Mutating a minibinder against an archaeal cytoskeletal protein

The target is a polymer-forming cytoskeletal protein from Archaea.

Target sequence: MNLFDKYYYGNDEGRYTGTVNILGERIMDEIVASEVHVKGRLKSGRIRCNGLYVYGNVESSVIETCRIESKGRISSESITGKSMEILGMVSSEIIKCNEIKVKGRIKSENLYTEYLYVMGEISSEYVKGKSIKINGNGKVKKIEADNTKIERERVPFRKMDRLEIEKLISERVEIEDCIVGSLECRNGIIGKGTLIRHLKARGEIIIKDDARILERE

Starting binder: MEEDFERYEKIMEEFERLLDAGLSFSDVMRAIVKRYRDNGDSSEELRFVFSEEEIEEVIEELR

Computed backbone of the complex, before any changes:
């Protein structure tokens, strides 16, 4: 006998109970449960839960949860949560999640967080957070943060494009191997392989090796 | 179904291993798609992770 009970609709206000296990391919309009487990492919309109656990593919319009753990692909229009750990891909027009860790690809138009770690590729129009760390490449139009770290810890066996950011506003930066159109910061370390077209710094900037700054205020 | 998840598990393990080794997302995708093509496998499991467009892009680049 399965140890889990299943509740599609809870009987308490704002409290979710029960476990929904989806195996195979399913199309559902709305899912409400404490835990939602997907092994396979799920397409739904709205998912509301305390934990969403994906081993496969989820396509949804709205995901409202606390925790997301995924090995696979999640596509949505809106994702709200407290923590997200992705191995694979996550794509959504809006992502609001306090802690985000992605090994793979993350794509959004607007991404609001406190802590972001991406190993792989990031694509976004706007990222706002407190601590943002990116190990990889991609394109972001605007980043606003307190601390931003951009690194490449390992040399890939094949040359790849640098991370490109049109506008980076961050109190502190430690960046390398990237292209930044406009950088506004207080303090920073600008490392090898970095090109900054316009720099405005209020405090100390350390420029290393072959980093280039075209214009400085 | 269980065989599909065994293959999917191997795909995701390789995905993480290659990323941890320092390969770019694009290079990881190329390596995984190529492995499936070279082995003659046609698998729905790739569609769990990669879009049809991503897979097509890799196949075109391998030509």
């Amino acid at each position: 006998m399965n140890l889990f009970d299943k509740y599609y609709y809870g009987n308490d206000e704002g409290r979710y109970t029960g476990t929904v296990n989806i195996l195979g391919e399913r199309i559902m309009d709305e899912i409400v449960a404490s835990e939602v487990h997907v092994k396979g492919r799920l397409k739904s309109g709205r998912i509301r839960c305390n934990g969403l656990y994906v081993y496969g593919n989820v396509e949804s319009s709205v995901i409202e949860t606390c925790r997301i753990e995924s090995k696979g692909r999640i596509s949505s229009e809106s994702i709200t949560g407290k923590s997200m750990e992705i191995l694979g891909m996550v794509s959504s027009e809006i992502i609001k999640c306090n802690e985000i860790k992605v090994k793979g690809r993350i794509k959004s138009e607007n991404l609001y967080t406190e802590y972001l770690y991406v190993m792989g590729e990031i694509s976004s129009e706007y990222v706002k957070g407190k601590s943002i760390k990116i190990n990889g490449n991609g394109k972001v139009k605007k980043i606003e943060a307190d601390n931003t770290k951009i690194e490449r810890e390992r040399v890939p066996f094949r040359k790849m494009d640098r991370l490109e950011i049109e506008k980076l506003i961050s109190e502190r930066v430690e960046i390398e191997d990237c292209i930044v159109g406009s950088l506004e910061c207080r303090n920073g370390i600008i490392g090898k392989g970095t090109l900054i077209r316009h720099l405005k710094a209020r405090g100390e900037i350390i420029i290393k090796d072959d980093a280039r700054i075209l214009e400085r205020e | 179904m269980e065989e599909d998840f065994e293959r999917y598990e191997k795909i995701m393990e390789e995905f993480e291993r290659l990323l941890d080794a320092g390969l770019s997302f694009s290079d990881v995708m190329r390596a995984i798609v190529k492995r499936y093509r070279d082995n003659g496998d046609s698998s729905e499991e790739l569609r769990f992770v990669f879009s049809e467009e991503e897979i097509e892009e890799v196949i075109e680049e391998l030509r």

All structures and binding effects here are model predictions, so experiments might tell a different story.

Round 1. The binder's Phe48, in helix 3, rests against the target's Gly40, Arg41 and Gly56. Does mutating phenylalanine 48 to glutamate compromise binding?

Prediction: Yes, severely, and no reliable bound structure emerges. Glycines leave the target's backbone exposed, a surface that probably suits a nonpolar group better than a carboxylate. The starting binder remains the working design.

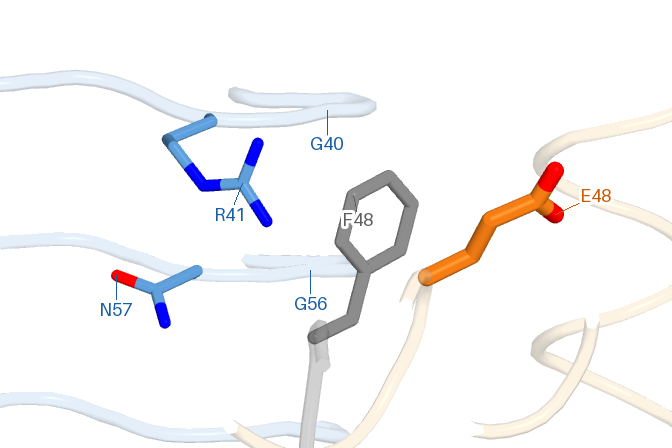
Phenylalanine 48 (gray) to glutamate (orange), overlaid on the earlier pose, with target Gly40, Arg41 and Gly56 in blue. In every panel, a dashed line is a polar contact in that particular model; the discussion ignores those that don't recur across predictions.

Round 2. The binder's Phe15, in helix 1, covers target Leu87, Gly88 and Gly104, while its Arg30, in helix 2, lies near the target's similarly charged Arg158. Is phenylalanine 15 to leucine, with arginine 30 to proline, worth making?

Prediction: Probably not, as binding falls. Leu15 only grazes target Leu87 and Gly88, Pro30 makes no lasting contact, and binder Ser24 leaves target Met160. Proline may disturb the helix, though either mutation could be responsible.

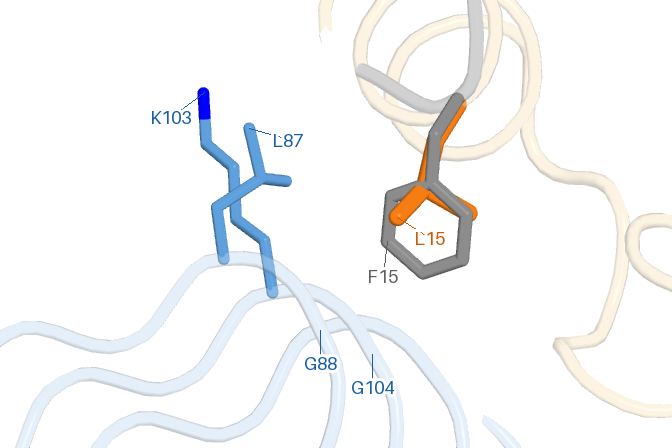
Phenylalanine 15 to leucine, beside target Leu87, Gly88 and Gly104.

Round 3. What does phenylalanine 48 to leucine do to binding, replacing the ring that lies over target Gly40, Arg41 and Gly56?

Prediction: Binding weakens sharply, and the binder cannot be placed with confidence. Leucine is also nonpolar, so this version of the design seems to depend on the ring's size or shape.

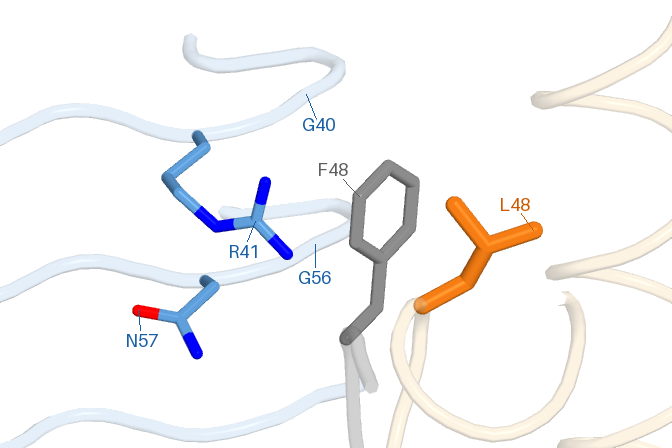
Phenylalanine 48 to leucine, overlaid on the earlier pose near target Gly40, Arg41 and Gly56.

Round 4. Binder Tyr8 lies against target Tyr55 and Gly56 and hydrogen bonds to the backbone of Lys71. Binder Val49 bonds through its own backbone to target Arg73. With tyrosine 8 to glutamate and valine 49 to leucine, does the variant hold the target more or less tightly than the working design?

Prediction: Neither, binding is about the same, and the pair is dropped. Glu8 only brushes target Tyr55, while Leu49 keeps the backbone bond and adds packing against target Gly72 and Gly88. That gain may offset losses at position 8 and elsewhere.

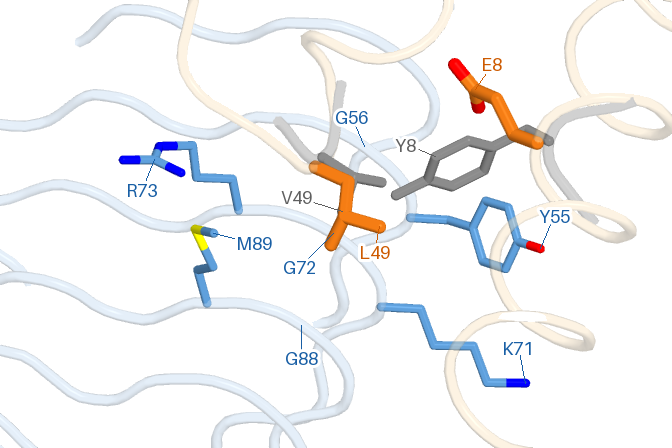
Tyrosine 8 to glutamate and valine 49 to leucine, with target Tyr55, Gly72, Arg73 and Gly88.

Round 5. Binder Asp20, in helix 1, forms a salt bridge with target Lys103, and the binder's loop residue Ser51 just reaches target Arg73. Is binding preserved after aspartate 20 to asparagine and serine 51 to glutamate?

Prediction: Preserved and improved, so both mutations enter the working design. Asn20 hydrogen bonds to Lys103, and Glu51 lies against target Arg73 and Met89. Binder Arg47 gains a backbone hydrogen bond to Arg73, while some contacts with target Arg158 and Met160 disappear, including the close approach of binder Arg30 to Arg158. A longer, acidic side chain plausibly suits Arg73, but the two mutations are not tested separately.

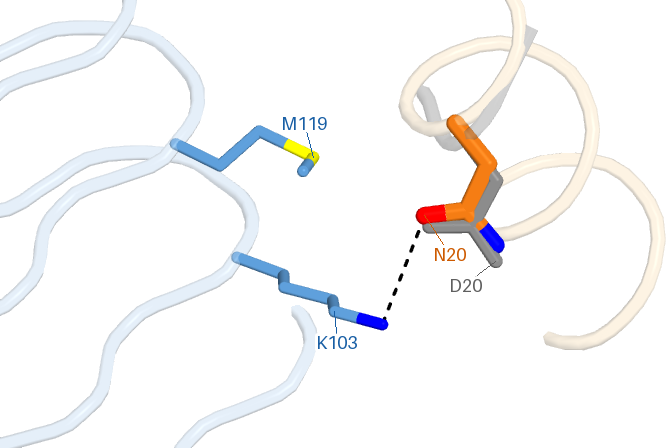
Aspartate 20 to asparagine, near target Lys103 and Met119.

Round 6. Binder Met12 sits against target Lys71 and Leu87, and binder Asn20 bonds to target Lys103. Do methionine 12 to leucine and asparagine 20 to aspartate compromise binding?

Prediction: No, the variant matches the working design, which stays as it is. Leu12 keeps methionine's partners and adds target Tyr55, and Asp20 restores the salt bridge. Both replacements appear able to do the old residues' jobs.

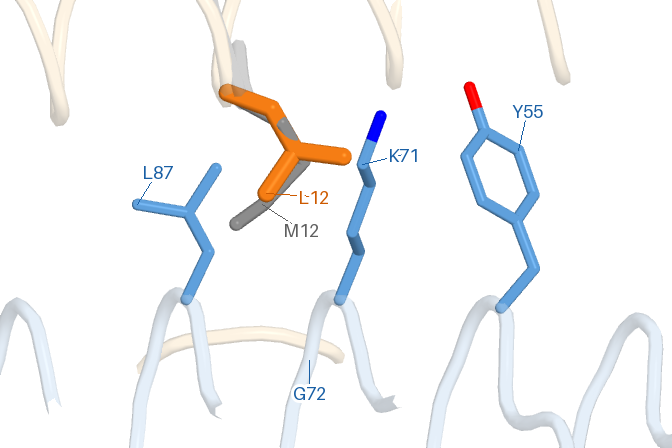
Methionine 12 to leucine, among target Tyr55, Lys71 and Leu87.

Round 7. Binder Glu16 leans on target Leu87 and forms a salt bridge with Lys103, while binder Phe50 skims target Arg73 and Met89 from a loop. Would glutamate 16 to phenylalanine, with phenylalanine 50 to asparagine, be worthwhile?

Prediction: Probably not. Binding falls steeply, and no dependable complex is found. Losing the salt bridge or the loop's nonpolar ring could be the cause, but there are no trustworthy new contacts to settle it.

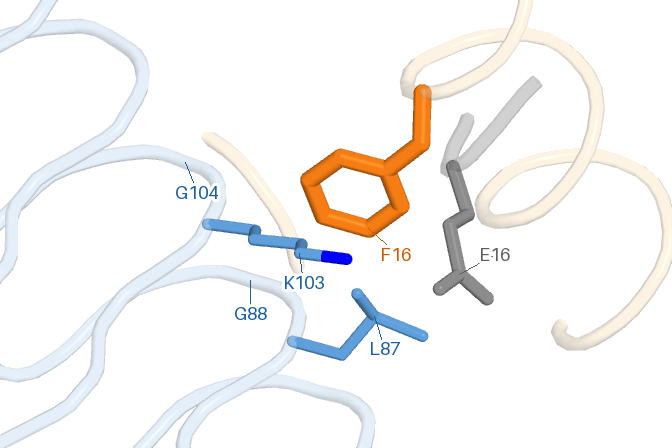
Glutamate 16 to phenylalanine, near target Leu87 and Lys103.

Round 8. Binder Phe15 still covers target Leu87, Gly88 and Gly104. What is the impact of phenylalanine 15 to alanine?

Prediction: Binding strength decreases greatly. Ala15 has no consistent contact with the target, and although binder Leu19 reaches Gly104, binder Phe25 loses target Met89. A methyl group is probably too small to fill this space.

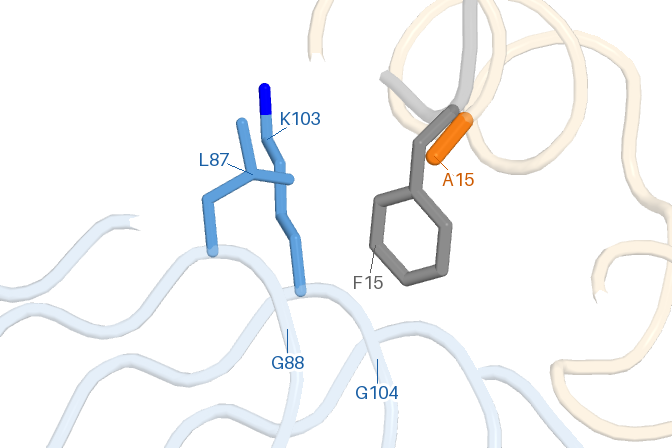
Phenylalanine 15 to alanine, facing target Leu87, Gly88 and Gly104.

Round 9. Binder Phe5, early in helix 1, meets target Leu23, Lys39 and Tyr55, and binder Phe15 sits over the target's Leu87 patch. Is binding better or worse with phenylalanine 5 to tyrosine and phenylalanine 15 to valine?

Prediction: About the same, and neither is kept. Tyr5 retains only Lys39, and Val15 lightly touches Leu87. Binder Leu19 picks up target Gly104, and binder Phe25 adds target Gly88 and Glu121, so neighbors may be compensating for the smaller side chain.

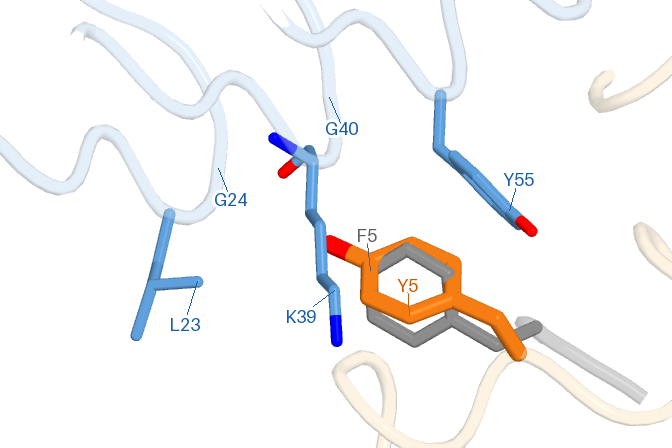
Phenylalanine 5 to tyrosine, with target Leu23, Lys39 and Tyr55.

Round 10. Does binding survive phenylalanine 5 to glutamine, which replaces the ring touching target Leu23, Lys39 and Tyr55?

Prediction: Yes, it is essentially preserved, though the working design keeps Phe5. Gln5 makes only glancing contact with Lys39 and Tyr55, suggesting that packing at this end of the helix contributes little.

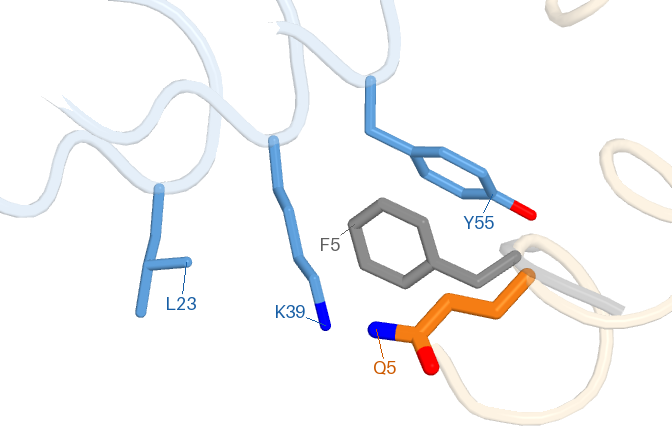
Phenylalanine 5 to glutamine, with target Leu23, Lys39 and Tyr55.

Round 11. The backbone of binder Arg47 bonds to target Arg73, and binder Glu54, in helix 4, forms a salt bridge with target Arg105. Do arginine 47 to asparagine and glutamate 54 to glutamine hurt binding?

Prediction: No, binding is level, and the working design is unchanged. Asn47 keeps the backbone bond and adds a hydrogen bond to target Arg41, while Gln54 merely brushes target Met89 and Arg105. Either the salt bridge is worth little or new contacts make up for it.

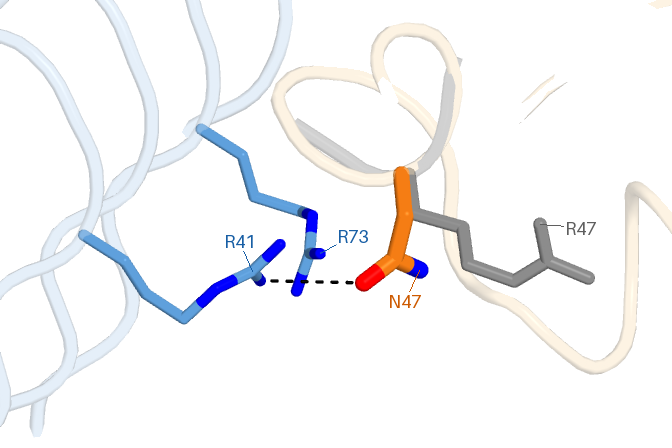
Arginine 47 to asparagine, near target Arg41 and Arg73.

Round 12. Binder Val49, in helix 3, now has only faint contact with target Arg73 and Met89. Is valine 49 to asparagine worth it?

Prediction: Probably not, since binding declines. Asn49 grazes target Gly56, Asn57, Gly72 and Arg73, while binder Tyr8 and Arg47 lose their hydrogen bonds to the target. A polar residue here may unsettle how the neighboring parts of the binder sit.

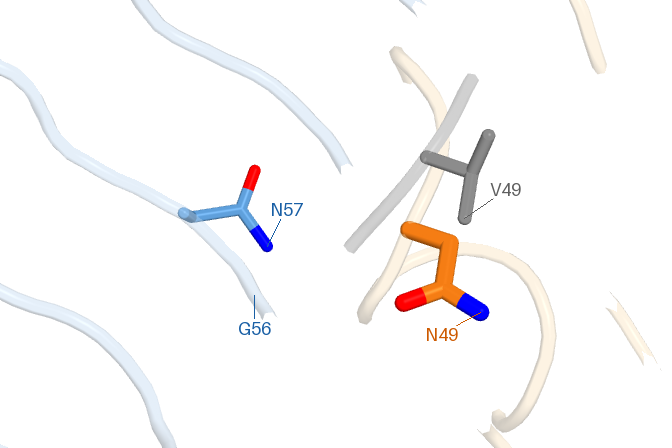
Valine 49 to asparagine, beside target Gly56 and Asn57.

Round 13. Binder Phe25, in helix 2, spans target Met89, Gly104 and Arg105, and binder Phe50 skims target Arg73 and Met89. How do phenylalanine 25 to isoleucine and phenylalanine 50 to leucine affect binding?

Prediction: Binding weakens. Ile25 keeps Gly104 but trades its other partners for target Gly120 and Glu121. Leu50 just reaches Arg73, and binder Arg47 loses its backbone bond. Reduced coverage of Met89 is a possible reason, and both mutations contribute to that change.

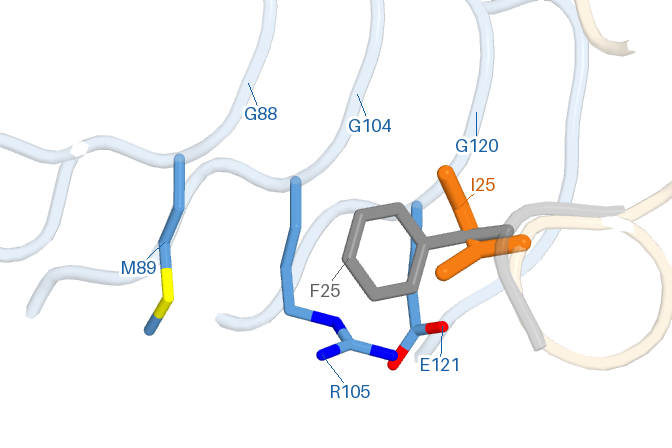
Phenylalanine 25 to isoleucine, among target Met89, Gly104, Arg105 and Glu121.

Round 14. Binder Ser26 lightly touches target Glu121. Binder Phe48 covers target Gly40, Arg41 and Gly56 and now shares a backbone hydrogen bond with target Arg73. Does serine 26 to asparagine, with phenylalanine 48 to lysine, give better or worse binding?

Prediction: Worse. Asn26 only brushes target Arg105 and Glu121, as Lys48 does target Gly56 and Asn57. Lost packing and a positive charge near Arg41 are likely causes, although Asn26 may share the blame.

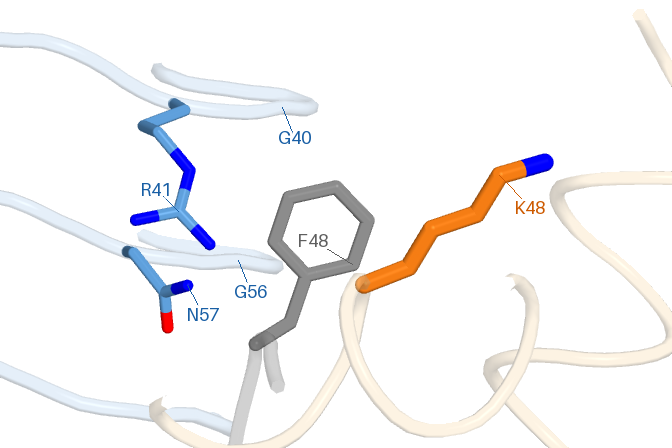
Phenylalanine 48 to lysine, near target Arg41, Gly56 and Asn57.

Round 15. With Asn20 and Glu51 in the binder, Phe48 still rests on target Gly40, Arg41 and Gly56. Is binding preserved by phenylalanine 48 to leucine in this setting?

Prediction: Preserved and improved, and Leu48 joins the working design. It sits against Arg41 and Gly56, and binder Val49 settles onto target Gly72. The same mutation is very costly in round 3, so its effect depends on the changes from round 5. Those may steady the binder near target Arg73, but the contacts do not fully explain the reversal.

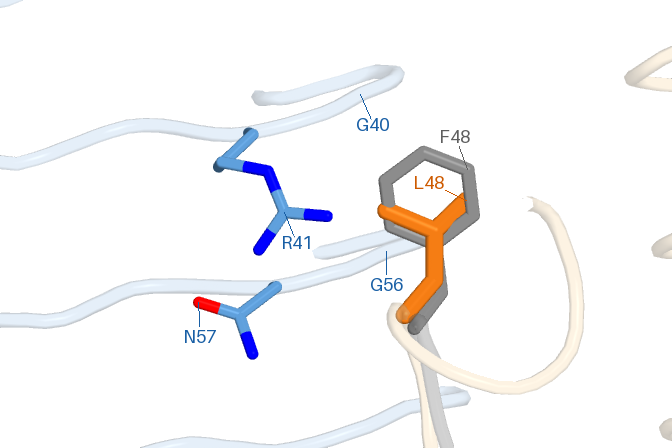
Phenylalanine 48 to leucine, beside target Gly40, Arg41 and Gly56.

Round 16. Binder Glu54 pairs with target Arg105. Does glutamate 54 to aspartate compromise binding?

Prediction: No, it matches the working design, and Glu54 stays. The shorter acid forms the same salt bridge, probably because arginine is flexible enough to meet either.

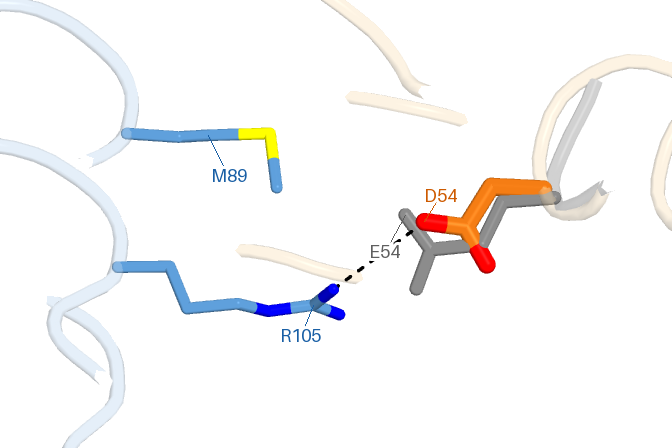
Glutamate 54 to aspartate, with target Met89 and Arg105.

Round 17. Binder Glu9 now only grazes target Tyr55, while binder Leu48 lies against target Arg41 and Gly56. Are glutamate 9 to alanine and leucine 48 to alanine worth making?

Prediction: Probably not, because binding drops. Ala9 still grazes Tyr55, Ala48 makes only faint contacts, and binder Val49 loses target Gly72. This points toward missing bulk at position 48, though Ala9 cannot be ruled out.

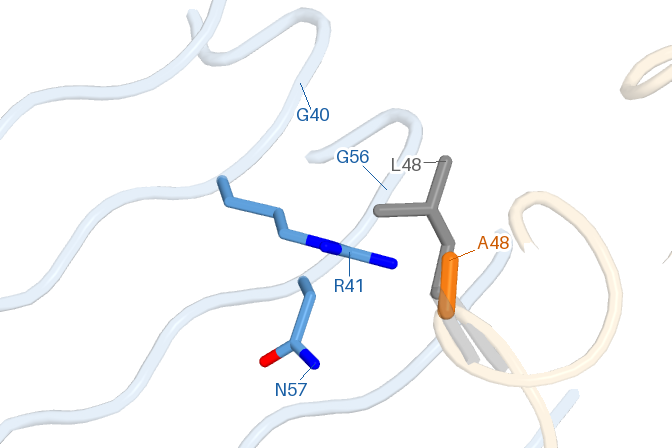
Leucine 48 to alanine, near target Arg41, Gly56 and Asn57.

Round 18. Binder Glu9 brushes target Tyr55, and binder Phe15 covers target Leu87, Gly88 and Gly104. What is the effect of glutamate 9 to aspartate with phenylalanine 15 to leucine?

Prediction: Binding strengthens, and both mutations are kept. Asp9 hydrogen bonds to Tyr55, Leu15 holds on to Leu87, and the binder's own Leu23 gains contact with target Val155. The shorter acid may meet the tyrosine more readily, though neither mutation can take sole credit. Leu15 also appears in round 2, which makes proline a stronger suspect there, albeit in a different background.

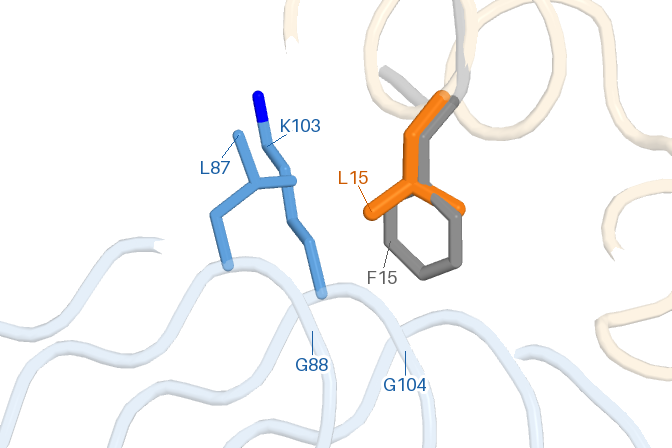
Phenylalanine 15 to leucine, facing target Leu87, Gly88 and Gly104.

The best design is the one from round 18, which is predicted to bind far better than the start, with a confidently modelled interface. It carries glutamate 9 to aspartate, phenylalanine 15 to leucine, aspartate 20 to asparagine, phenylalanine 48 to leucine and serine 51 to glutamate.

Final binder: MEEDFERYDKIMEELERLLNAGLSFSDVMRAIVKRYRDNGDSSEELRLVFEEEEIEEVIEELR

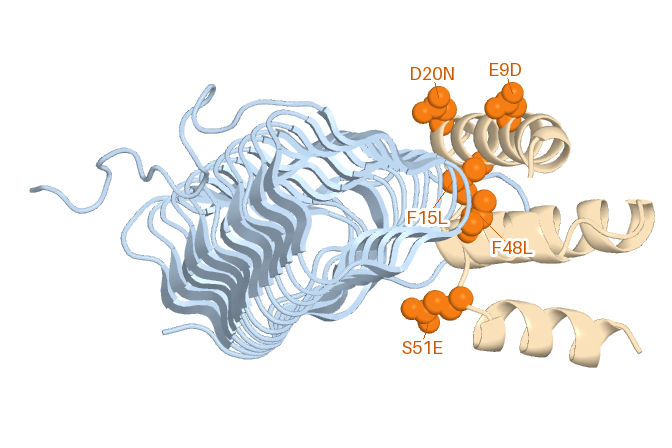
The final complex, with the target pale blue, the binder pale orange and side chains that differ from the start as orange spheres.

The predictions favor a binder that lays sizable nonpolar side chains over this target's loop glycines and the strand residues beside them. Binder position 48 needs such a residue against target Arg41 and Gly56: phenylalanine in the starting design, and preferably leucine once the binder has Asn20 and Glu51. Position 15 needs more bulk than alanine against target Leu87, with leucine in the best combination. The predictions also favor keeping the binder's Phe25 and Phe50, judged as a pair, and a nonpolar residue at 49. Position 5 is forgiving.

Around that packing, the favored design offers polar partners: Asp9 for target Tyr55, Glu16 and Asn20 for target Lys103, Glu51 near target Met89, an acid at 54 for target Arg105, and backbone hydrogen bonds for target Arg73. The salt bridges at 20 and 54 appear optional. The changes to avoid are alanine at 15, glutamate at 48 and asparagine at 49. Paired mutations also argue, less firmly, against lysine or alanine at 48, proline at 30, and giving up Glu16 and Phe50 together.